# Substitutions in a minibinder against ribonuclease P protein

The target is the ribonuclease P protein component from Chitinophagaceae.

Target sequence: MAKQFTLNKTERLKRRKIIEQLFSEGRAVTAFPIRVQYKMVDQLAVPLQAGFSVSSRNFKRAVDRNRIKRLIREAYRLQKLPLEQALQTKEQQLALFLIYTGKELPAYALVKEKVEVVLKKLLQTVNGVK

Starting binder sequence: HPPSPDEFGWGNDPEDIEMERLFERYESPPFENLNRRLDEMRRANGGGVDAAEFQRILRAFSREFEEAMRAFVAELRQ

Predicted complex (target, then binder):
Amino acid sequence: MAKQFTLNKTERLKRRKIIEQLFSEGRAVTAFPIRVQYKMVDQLAVPLQAGFSVSSRNFKRAVDRNRIKRLIREAYRLQKLPLEQALQTKEQQLALFLIYTGKELPAYALVKEKVEVVLKKLLQTVNGVK
Amino acid sequence: HPPSPDEFGWGNDPEDIEMERLFERYESPPFENLNRRLDEMRRANGGGVDAAEFQRILRAFSREFEEAMRAFVAELRQ
């Protein structure tokens, strides 16, 4: 199986301690309707871990929330590689939580575009630009 | 073999469910304020978007969300 666009279980942000650090000490980048909470950490076995959230305030039906999460996850999966490679080269680890902040169901094209913007901002941060 | 994309949810054991429930409780007021302010901006602009007001609303959301998340973590640590 080709591995260049995989998103493995080890890349899942699940550990409570990291989630606590992320939301108490982390920073954010945005490209509306995508917000990414992020923090450099040193407890990961992989360069990147990610979690995904869609507000139950904006989307009362689980089917709609799950659809949006899948769109964001897919956009992330296909575009994360440059960020992963930069982190691996610098021997750094990054925790992300991608949050959908829009009120409308998005088209994938919008999700793909805005996920690209936030990942490029993170790559600039990892490379020391800003 | 690789897991499916759907495996990146909050998880299903009791601690995961409690954590997700708590997160949703704390995120609600910032999202409610965001939605209200965006609606008000659109009404004031004939349904359109004023770029400067839009950015101000997003910055306010970011501050309110960060405050809510610190409160979420504080409660989670209890």
């Amino acid at each position: 199986m080709a591995k260049q666009f995989t998103l493995n279980k080890t890349e899942r942000l699940k550990r409570r301690k990291i989630i606590e650090q992320l939301f108490s000490e982390g920073r954010a980048v945005t490209a509306f309707p995508i917000r990414v909470q992020y923090k450099m950490v040193d407890q990961l076995a992989v360069p990147l871990q990610a979690g995904f959230s869609v507000s139950s305030r904006n989307f009362k039906r689980a089917v709609d929330r799950n659809r949006i999460k899948r769109l964001i996850r897919e956009a992330y999966r296909l575009q994360k590689l440059p960020l992963e490679q930069a982190l691996q080269t610098k021997e750094q680890q990054l925790a992300l939580f991608l949050i959908y902040t829009g009120k409308e169901l998005p088209a994938y094209a919008l999700v793909k575009e805005k996920v690209e913007v936030v990942l490029k901002k993170l790559l600039q941060t990892v490379n020391g630009v800003k | 073999h690789p897991p499916s994309p759907d495996e990146f949810g909050w998880g299903n054991d009791p601690e995961d469910i409690e954590m997700e429930r708590l997160f949703e409780r704390y995120e609600s007021p910032p999202f409610e304020n965001l939605n209200r302010r965006l609606d008000e901006m659109r009404r004031a602009n004939g349904g359109g978007v004023d770029a400067a007001e839009f950015q101000r609303i997003l910055r306010a959301f970011s501050r309110e969300f960060e405050e809510a998340m610190r409160a979420f973590v504080a409660e989670l640590r209890q």

All structures and changes in binding described here are predictions, not measurements.

## Methionine 19 to tyrosine

If this mutant is tested, it should come out far behind the starting design. Binder Met19, in the first helix, rests against target Arg16 and Ile19. Tyrosine yields no reliable bound arrangement, perhaps because its rigid ring cannot fit where flexible methionine does.

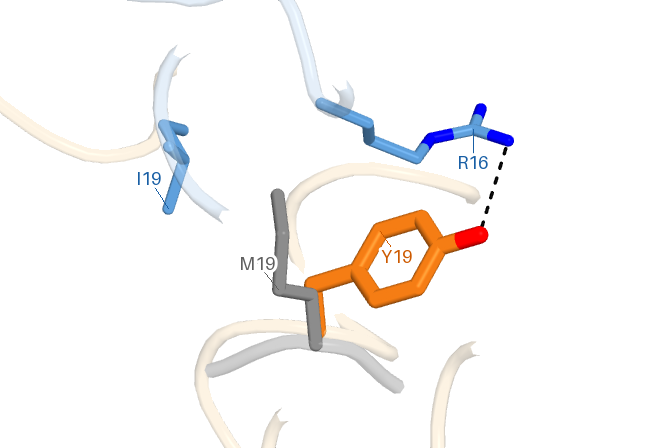
Methionine 19 to tyrosine near target Arg16 and Ile19, with the old side chain gray, the new one orange and target residues blue. Dashes in these pictures mark polar contacts in a single prediction; a bond that most other predictions lack is treated as absent in the text.

## Glutamate 7 to lysine

The model says this loop substitution greatly strengthens the interface, and the mutant becomes the working design. Binder Glu7 hydrogen-bonds through its backbone to target Arg12, whereas Lys7 has no lasting partner. Binder Phe65 gains target Phe23, while binder Met19 loses target Ile19. These contacts do not explain so large a gain.

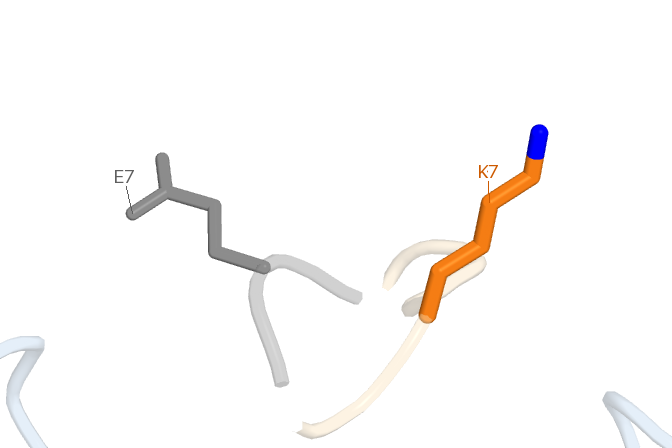
Glutamate 7 to lysine, with the old binder overlaid on the new pose and no target residue close enough to draw.

## Glutamate 27 to glutamine, serine 62 to glutamine, glutamate 66 to tryptophan, valine 73 to arginine

For this mutant, predicted affinity declines sharply, and no dependable complex emerges. In the working design, binder Glu27 meets target Ser55, binder Ser62 and Glu66 bond with target Arg35, and binder Val73 lies against target Glu20, Phe23 and Ser24. Larger side chains may crowd these sites, but no single substitution can be blamed.

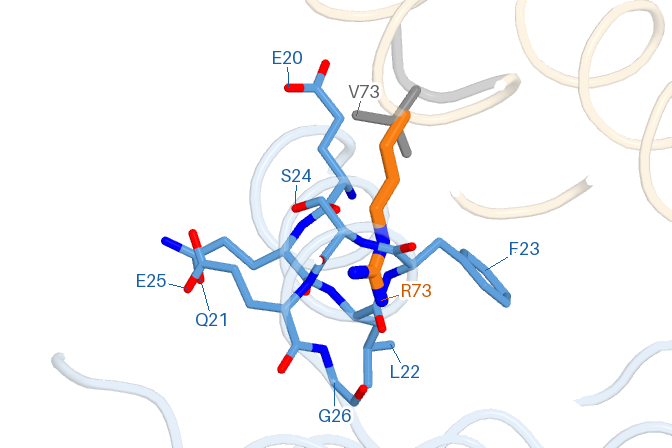
Valine 73 to arginine, overlaid on the earlier pose, beside target Glu20, Phe23 and Ser24.

## Glycine 9 to tyrosine, phenylalanine 61 to tryptophan, glutamate 66 to asparagine, methionine 69 to tryptophan

This mutant is computed to bind far more weakly than the working design. It docks differently: binder position 61 leaves target Thr101 for Leu71, Glu74 and Tyr108, while positions 66 and 69 abandon target Arg35 and Phe23 for the Arg67 region. Binder Tyr9 reaches target Ile19 and Phe97, but the new contacts apparently do not compensate.

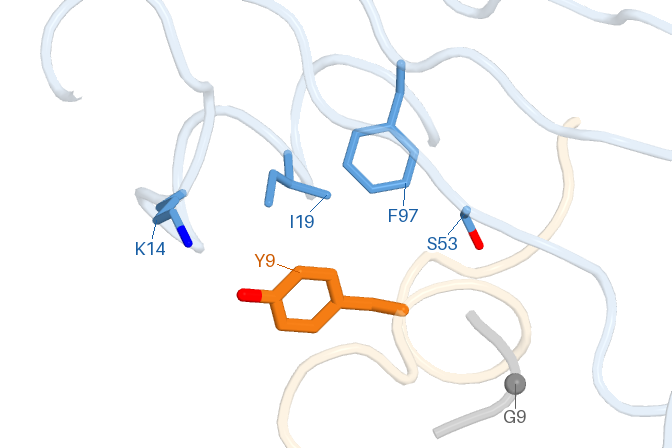
Glycine 9 to tyrosine near target Ile19 and Phe97, with the old binder overlaid on the new pose.

## Aspartate 6 to glycine, glutamate 15 to tryptophan, glutamate 24 to lysine, glutamate 27 to tryptophan

If tested, this mutant should fall far behind the working design. The binder shifts, losing salt bridges from Asp6 to target Arg12 and Arg73 and from Glu15 to target Arg16. Binder Lys24 also approaches the like-charged target Arg65. Removing four acids probably suits this basic surface poorly, although binder Trp27 finds target Phe23.

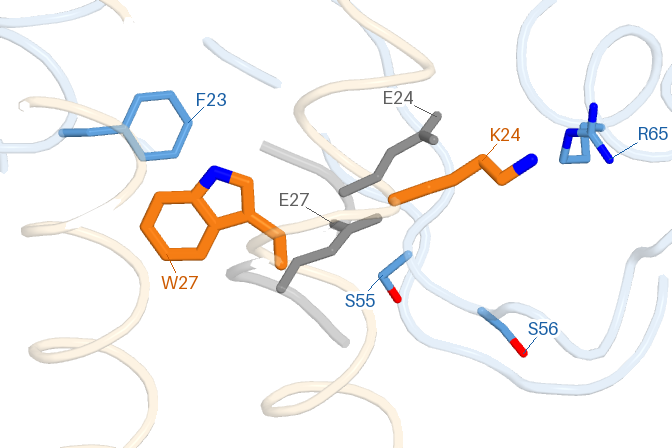
Glutamate 27 to tryptophan and glutamate 24 to lysine, with target Phe23, Ser55, Ser56 and Arg65.

## Phenylalanine 31 to leucine, leucine 38 to methionine

The model says this pair strengthens the interface, and both are carried forward. Binder Leu31 keeps target Arg57 and Thr101 but releases Ser55, while binder Met38 has no stable contact. Hydrogen bonds appear from binder Trp10 to target Ser53 and from binder Glu24 to the target Ser56 backbone. The smaller leucine may let the helix settle, though its effect is not isolated.

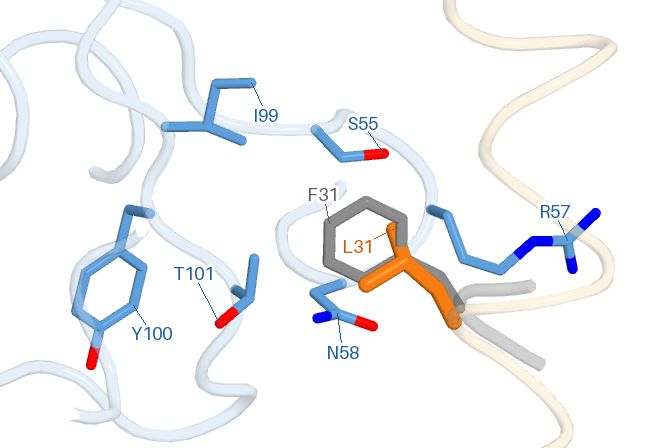
Phenylalanine 31 to leucine among target Ser55, Arg57 and Thr101.

## Aspartate 6 to serine, phenylalanine 8 to tyrosine, leucine 31 to phenylalanine, leucine 34 to methionine

For this mutant, predicted affinity holds about steady, so the working design stands. In a shifted pose, binder Tyr8, Phe31 and Met34 meet target Ser53, Ser55 and Thr101, respectively. The two recently gained hydrogen bonds disappear, as does the salt bridge from binder Asp39 to target Lys103. Gains and losses plausibly cancel.

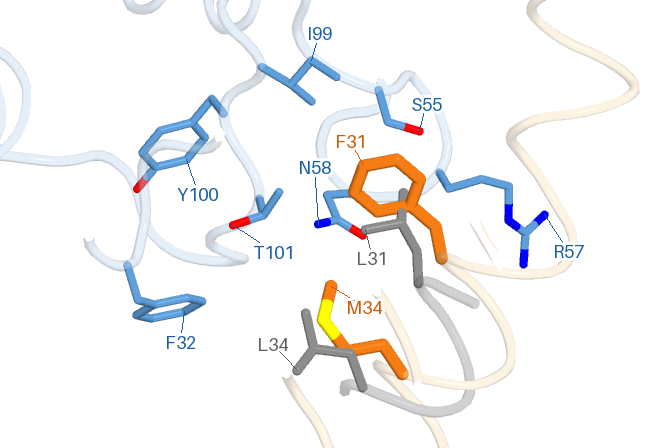
Leucine 31 to phenylalanine and leucine 34 to methionine, near target Phe32, Arg57 and Thr101.

## Glutamate 66 to glutamine

This mutant is expected to bind about as strongly as the working design and is not adopted. Binder Glu66, in the second helix, forms a salt bridge with target Arg35. The neutral amide instead hydrogen-bonds to target Gln37 and the target Phe23 backbone, apparently an even trade.

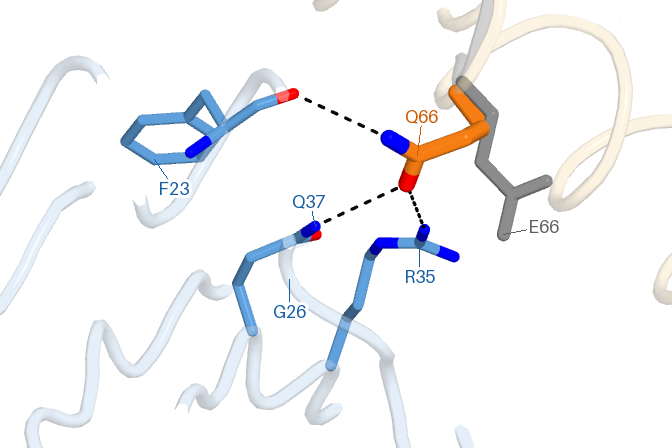
Glutamate 66 to glutamine, with target Phe23, Arg35 and Gln37.

## Serine 28 to alanine

If tested, this mutant should come out level with the working design, which stays unchanged. Either side chain only grazes target Arg57, suggesting that the hydroxyl contributes little.

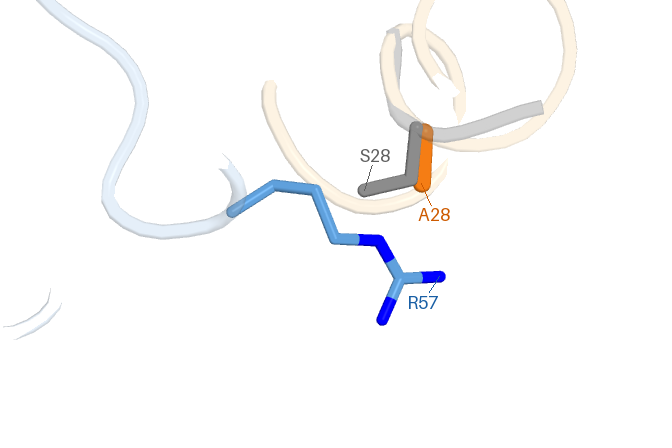
Serine 28 to alanine beside target Arg57.

## Tryptophan 10 to leucine, phenylalanine 61 to tyrosine

The model says this pair leaves the interface about as strong, and neither is kept. Binder Leu10 lacks tryptophan's contacts with target Ile19, Ser53 and Phe97, while binder Tyr61 still meets target Thr101. Binder Phe8 picks up target Ile18, Gln49 and Ala95, so the loop may compensate by rearranging.

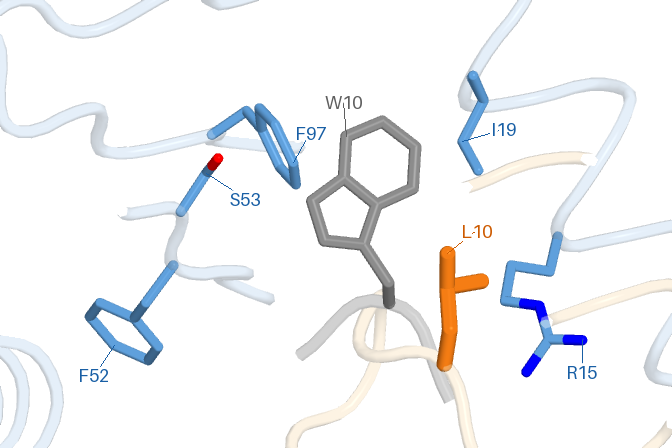
Tryptophan 10 to leucine near target Ile19, Ser53 and Phe97.

## Phenylalanine 72 to leucine

For this mutant, predicted affinity drops steeply. Binder Phe72 only brushes target Ile19 and Phe23, and leucine holds neither. The binder shifts, losing its hydrogen bonds to target Ser53 and Ser56. The ring may therefore help position the binder despite making little direct contact.

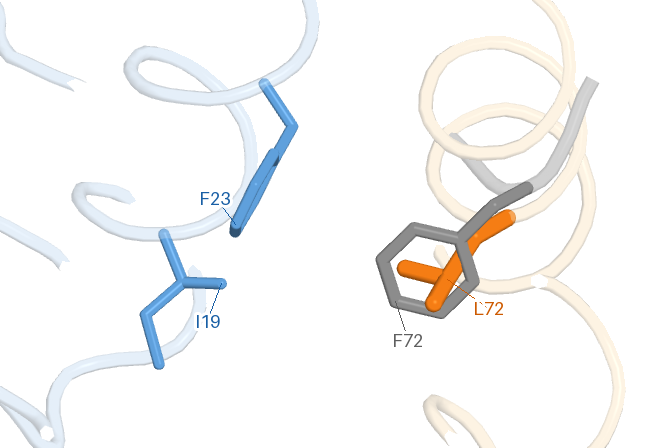
Phenylalanine 72 to leucine beside target Ile19 and Phe23.

## Arginine 42 to glutamate, phenylalanine 61 to isoleucine, methionine 69 to arginine, leucine 76 to isoleucine

This mutant is computed to bind much more weakly than the working design, with no well-defined placement. Beforehand, binder Phe61 contacts target Thr101, binder Met69 covers target Phe23, and binder Leu76 meets target Arg16 and Glu20. A charge at position 69 is one plausible cause among the four.

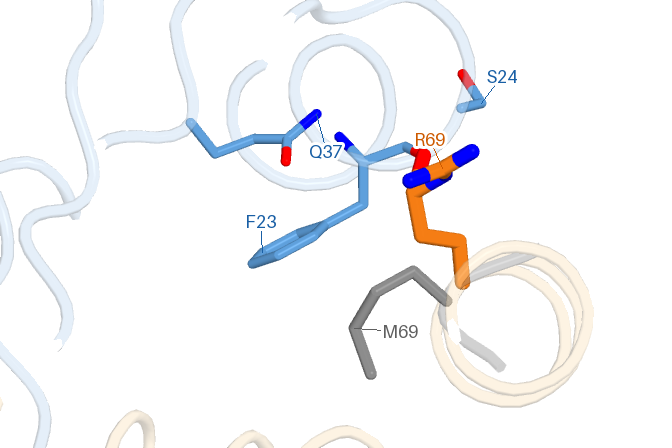
Methionine 69 to arginine near target Phe23, Ser24 and Gln37.

## Glutamate 66 to asparagine, methionine 69 to phenylalanine

If tested, this pair should come out behind the working design. Binder Asn66 reduces the salt bridge with target Arg35 to a hydrogen bond, and binder Phe69 still touches target Phe23. Hydrogen bonds to target Ser53 and Ser55 also vanish. Weaker polar pairing or the bulkier ring could be responsible.

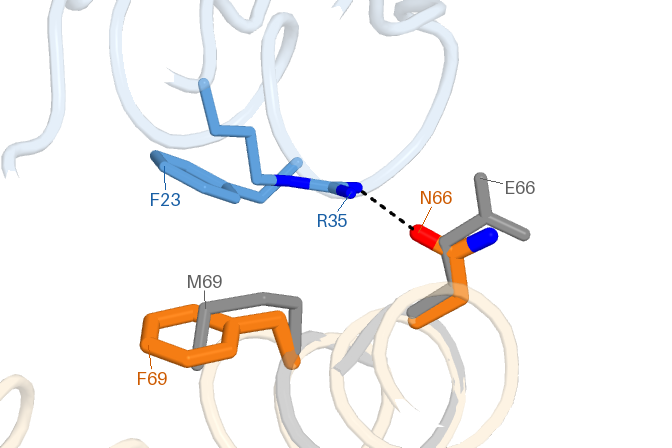
Glutamate 66 to asparagine and methionine 69 to phenylalanine, with target Phe23 and Arg35.

## Glutamate 32 to lysine, leucine 34 to aspartate

The model says this pair severely weakens the interface, leaving no credible docking. Binder Glu32 pairs with target Arg57, which lysine would likely repel. Binder Leu34 skims target Phe32 and Thr101, and aspartate there could bury a charge or destabilize the helix.

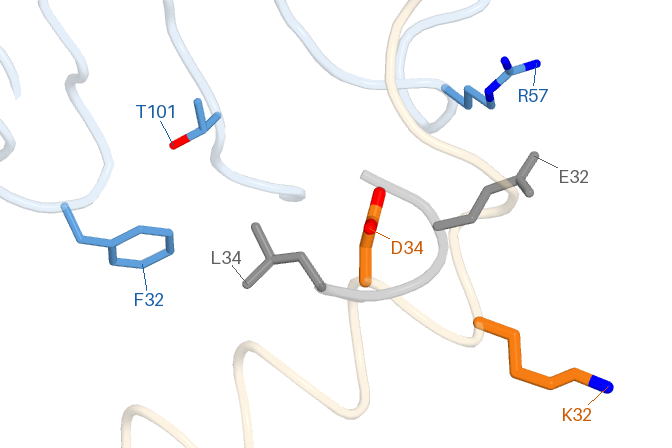
Leucine 34 to aspartate and glutamate 32 to lysine, near target Phe32, Arg57 and Thr101.

## Phenylalanine 72 to tryptophan

For this mutant, predicted affinity declines sharply. Binder Trp72 presses against target Phe23, but the binder moves: its Trp10 loses target Ser53 and Phe97, and its Met19 loses target Ile19. Since both smaller and larger replacements fare badly, this position seems to need phenylalanine's shape.

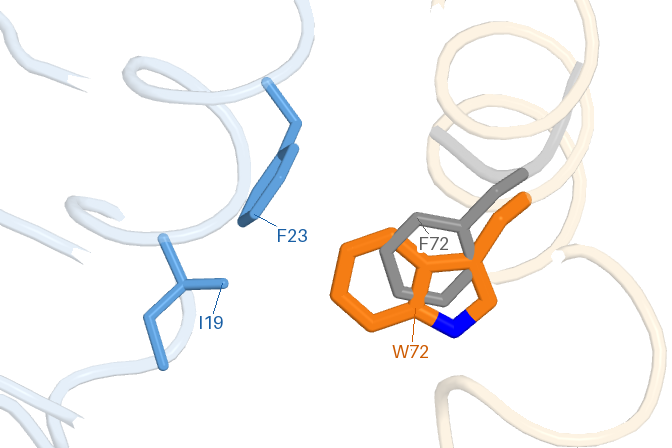
Phenylalanine 72 to tryptophan beside target Ile19 and Phe23.

## Lysine 7 to aspartate, serine 28 to alanine, phenylalanine 54 to alanine, glutamate 66 to glutamine

This mutant is expected to bind more strongly than the working design and replaces it. Binder Asp7 lightly touches target Lys69 and Arg73, whose charges it complements, and binder Phe8 gains target Leu7 and Glu11. Binder Ala54 gives up target Phe32, while binder Gln66 again bonds to target Gln37 and the Phe23 backbone.

The substitutions at 28 and 66 are neutral individually, pointing to position 7, position 54 or the combination. Because lysine earlier outperforms glutamate at position 7, charge alone is an unlikely explanation.

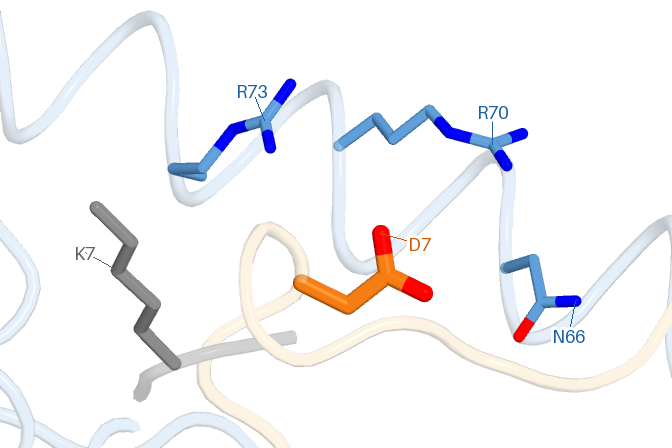
Lysine 7 to aspartate near target Asn66, Arg70 and Arg73, with the old binder overlaid on the new pose.

## Methionine 69 to lysine

If tested, this mutant should trail the working design by a wide margin. Binder Met69 lies against target Phe23, whereas lysine gives no trustworthy complex. The side chains are similar in length, so the likely cost is burying a charge in a nonpolar patch.

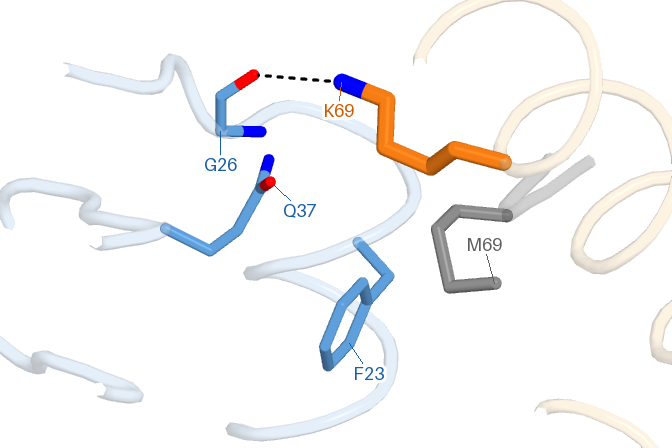
Methionine 69 to lysine near target Phe23, Gly26 and Gln37.

## Phenylalanine 8 to tyrosine, phenylalanine 72 to tryptophan

The model says this pair greatly weakens the interface. Binder Tyr8 keeps the backbone pairing with target Phe52 and adds a hydrogen bond to the target Leu7 backbone, while binder Trp72 contacts target Ile19 and Phe23. Hydrogen bonds to target Arg73 and the Ser56 backbone are lost. Tryptophan's earlier result makes it the likelier cause, though tyrosine is not cleared.

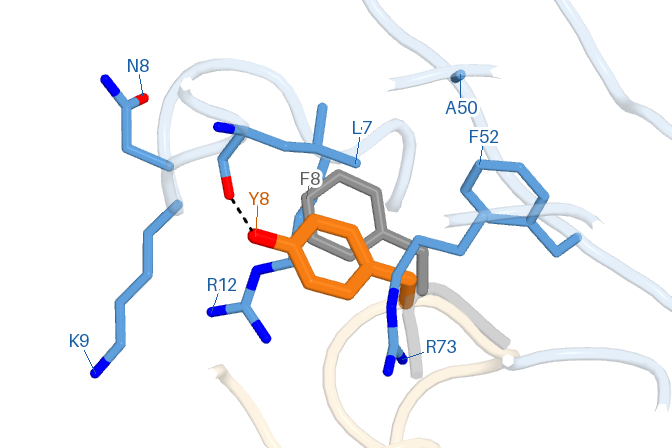
Phenylalanine 8 to tyrosine among target Leu7, Arg12, Phe52 and Arg73.

## The final design and what the target favors

The best design is predicted to bind far better than the start. It carries glutamate 7 to aspartate, serine 28 to alanine, phenylalanine 31 to leucine, leucine 38 to methionine, phenylalanine 54 to alanine and glutamate 66 to glutamine.

Final binder sequence: HPPSPDDFGWGNDPEDIEMERLFERYEAPPLENLNRRMDEMRRANGGGVDAAEAQRILRAFSREFQEAMRAFVAELRQ

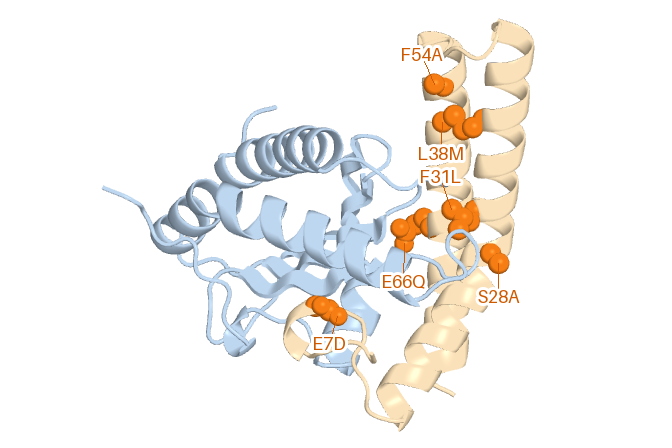
The final complex, with the target pale blue, the binder pale orange and side chains that differ from the start as orange spheres.

The predictions favor a nonpolar cluster around target Ile19 and Phe23, built from binder Met19, Phe23, Phe65, Met69, Phe72 and Val73. Single substitutions give the clearest support for methionine at 19 and 69 and phenylalanine at 72. In the binder's loop, Phe8 sits against target Phe52 and Trp10 against target Phe97, though this region appears more adaptable. Binder Leu31 and Phe61 provide nonpolar cover for target Thr101.

Around these, the favored design places polar partners: binder Glu24, Glu27 and Asn35 face target Ser56, Ser55 and Asn58, and binder Asp39 and Arg77 form salt bridges with target Lys103 and Glu20. Binder position 66 accepts glutamate or glutamine. The predictions argue against tyrosine at 19, a positive charge at 69 and resizing the side chain at 72. Less certainly, they disfavor stripping several acids from the binder or placing lysines beside the target's arginines.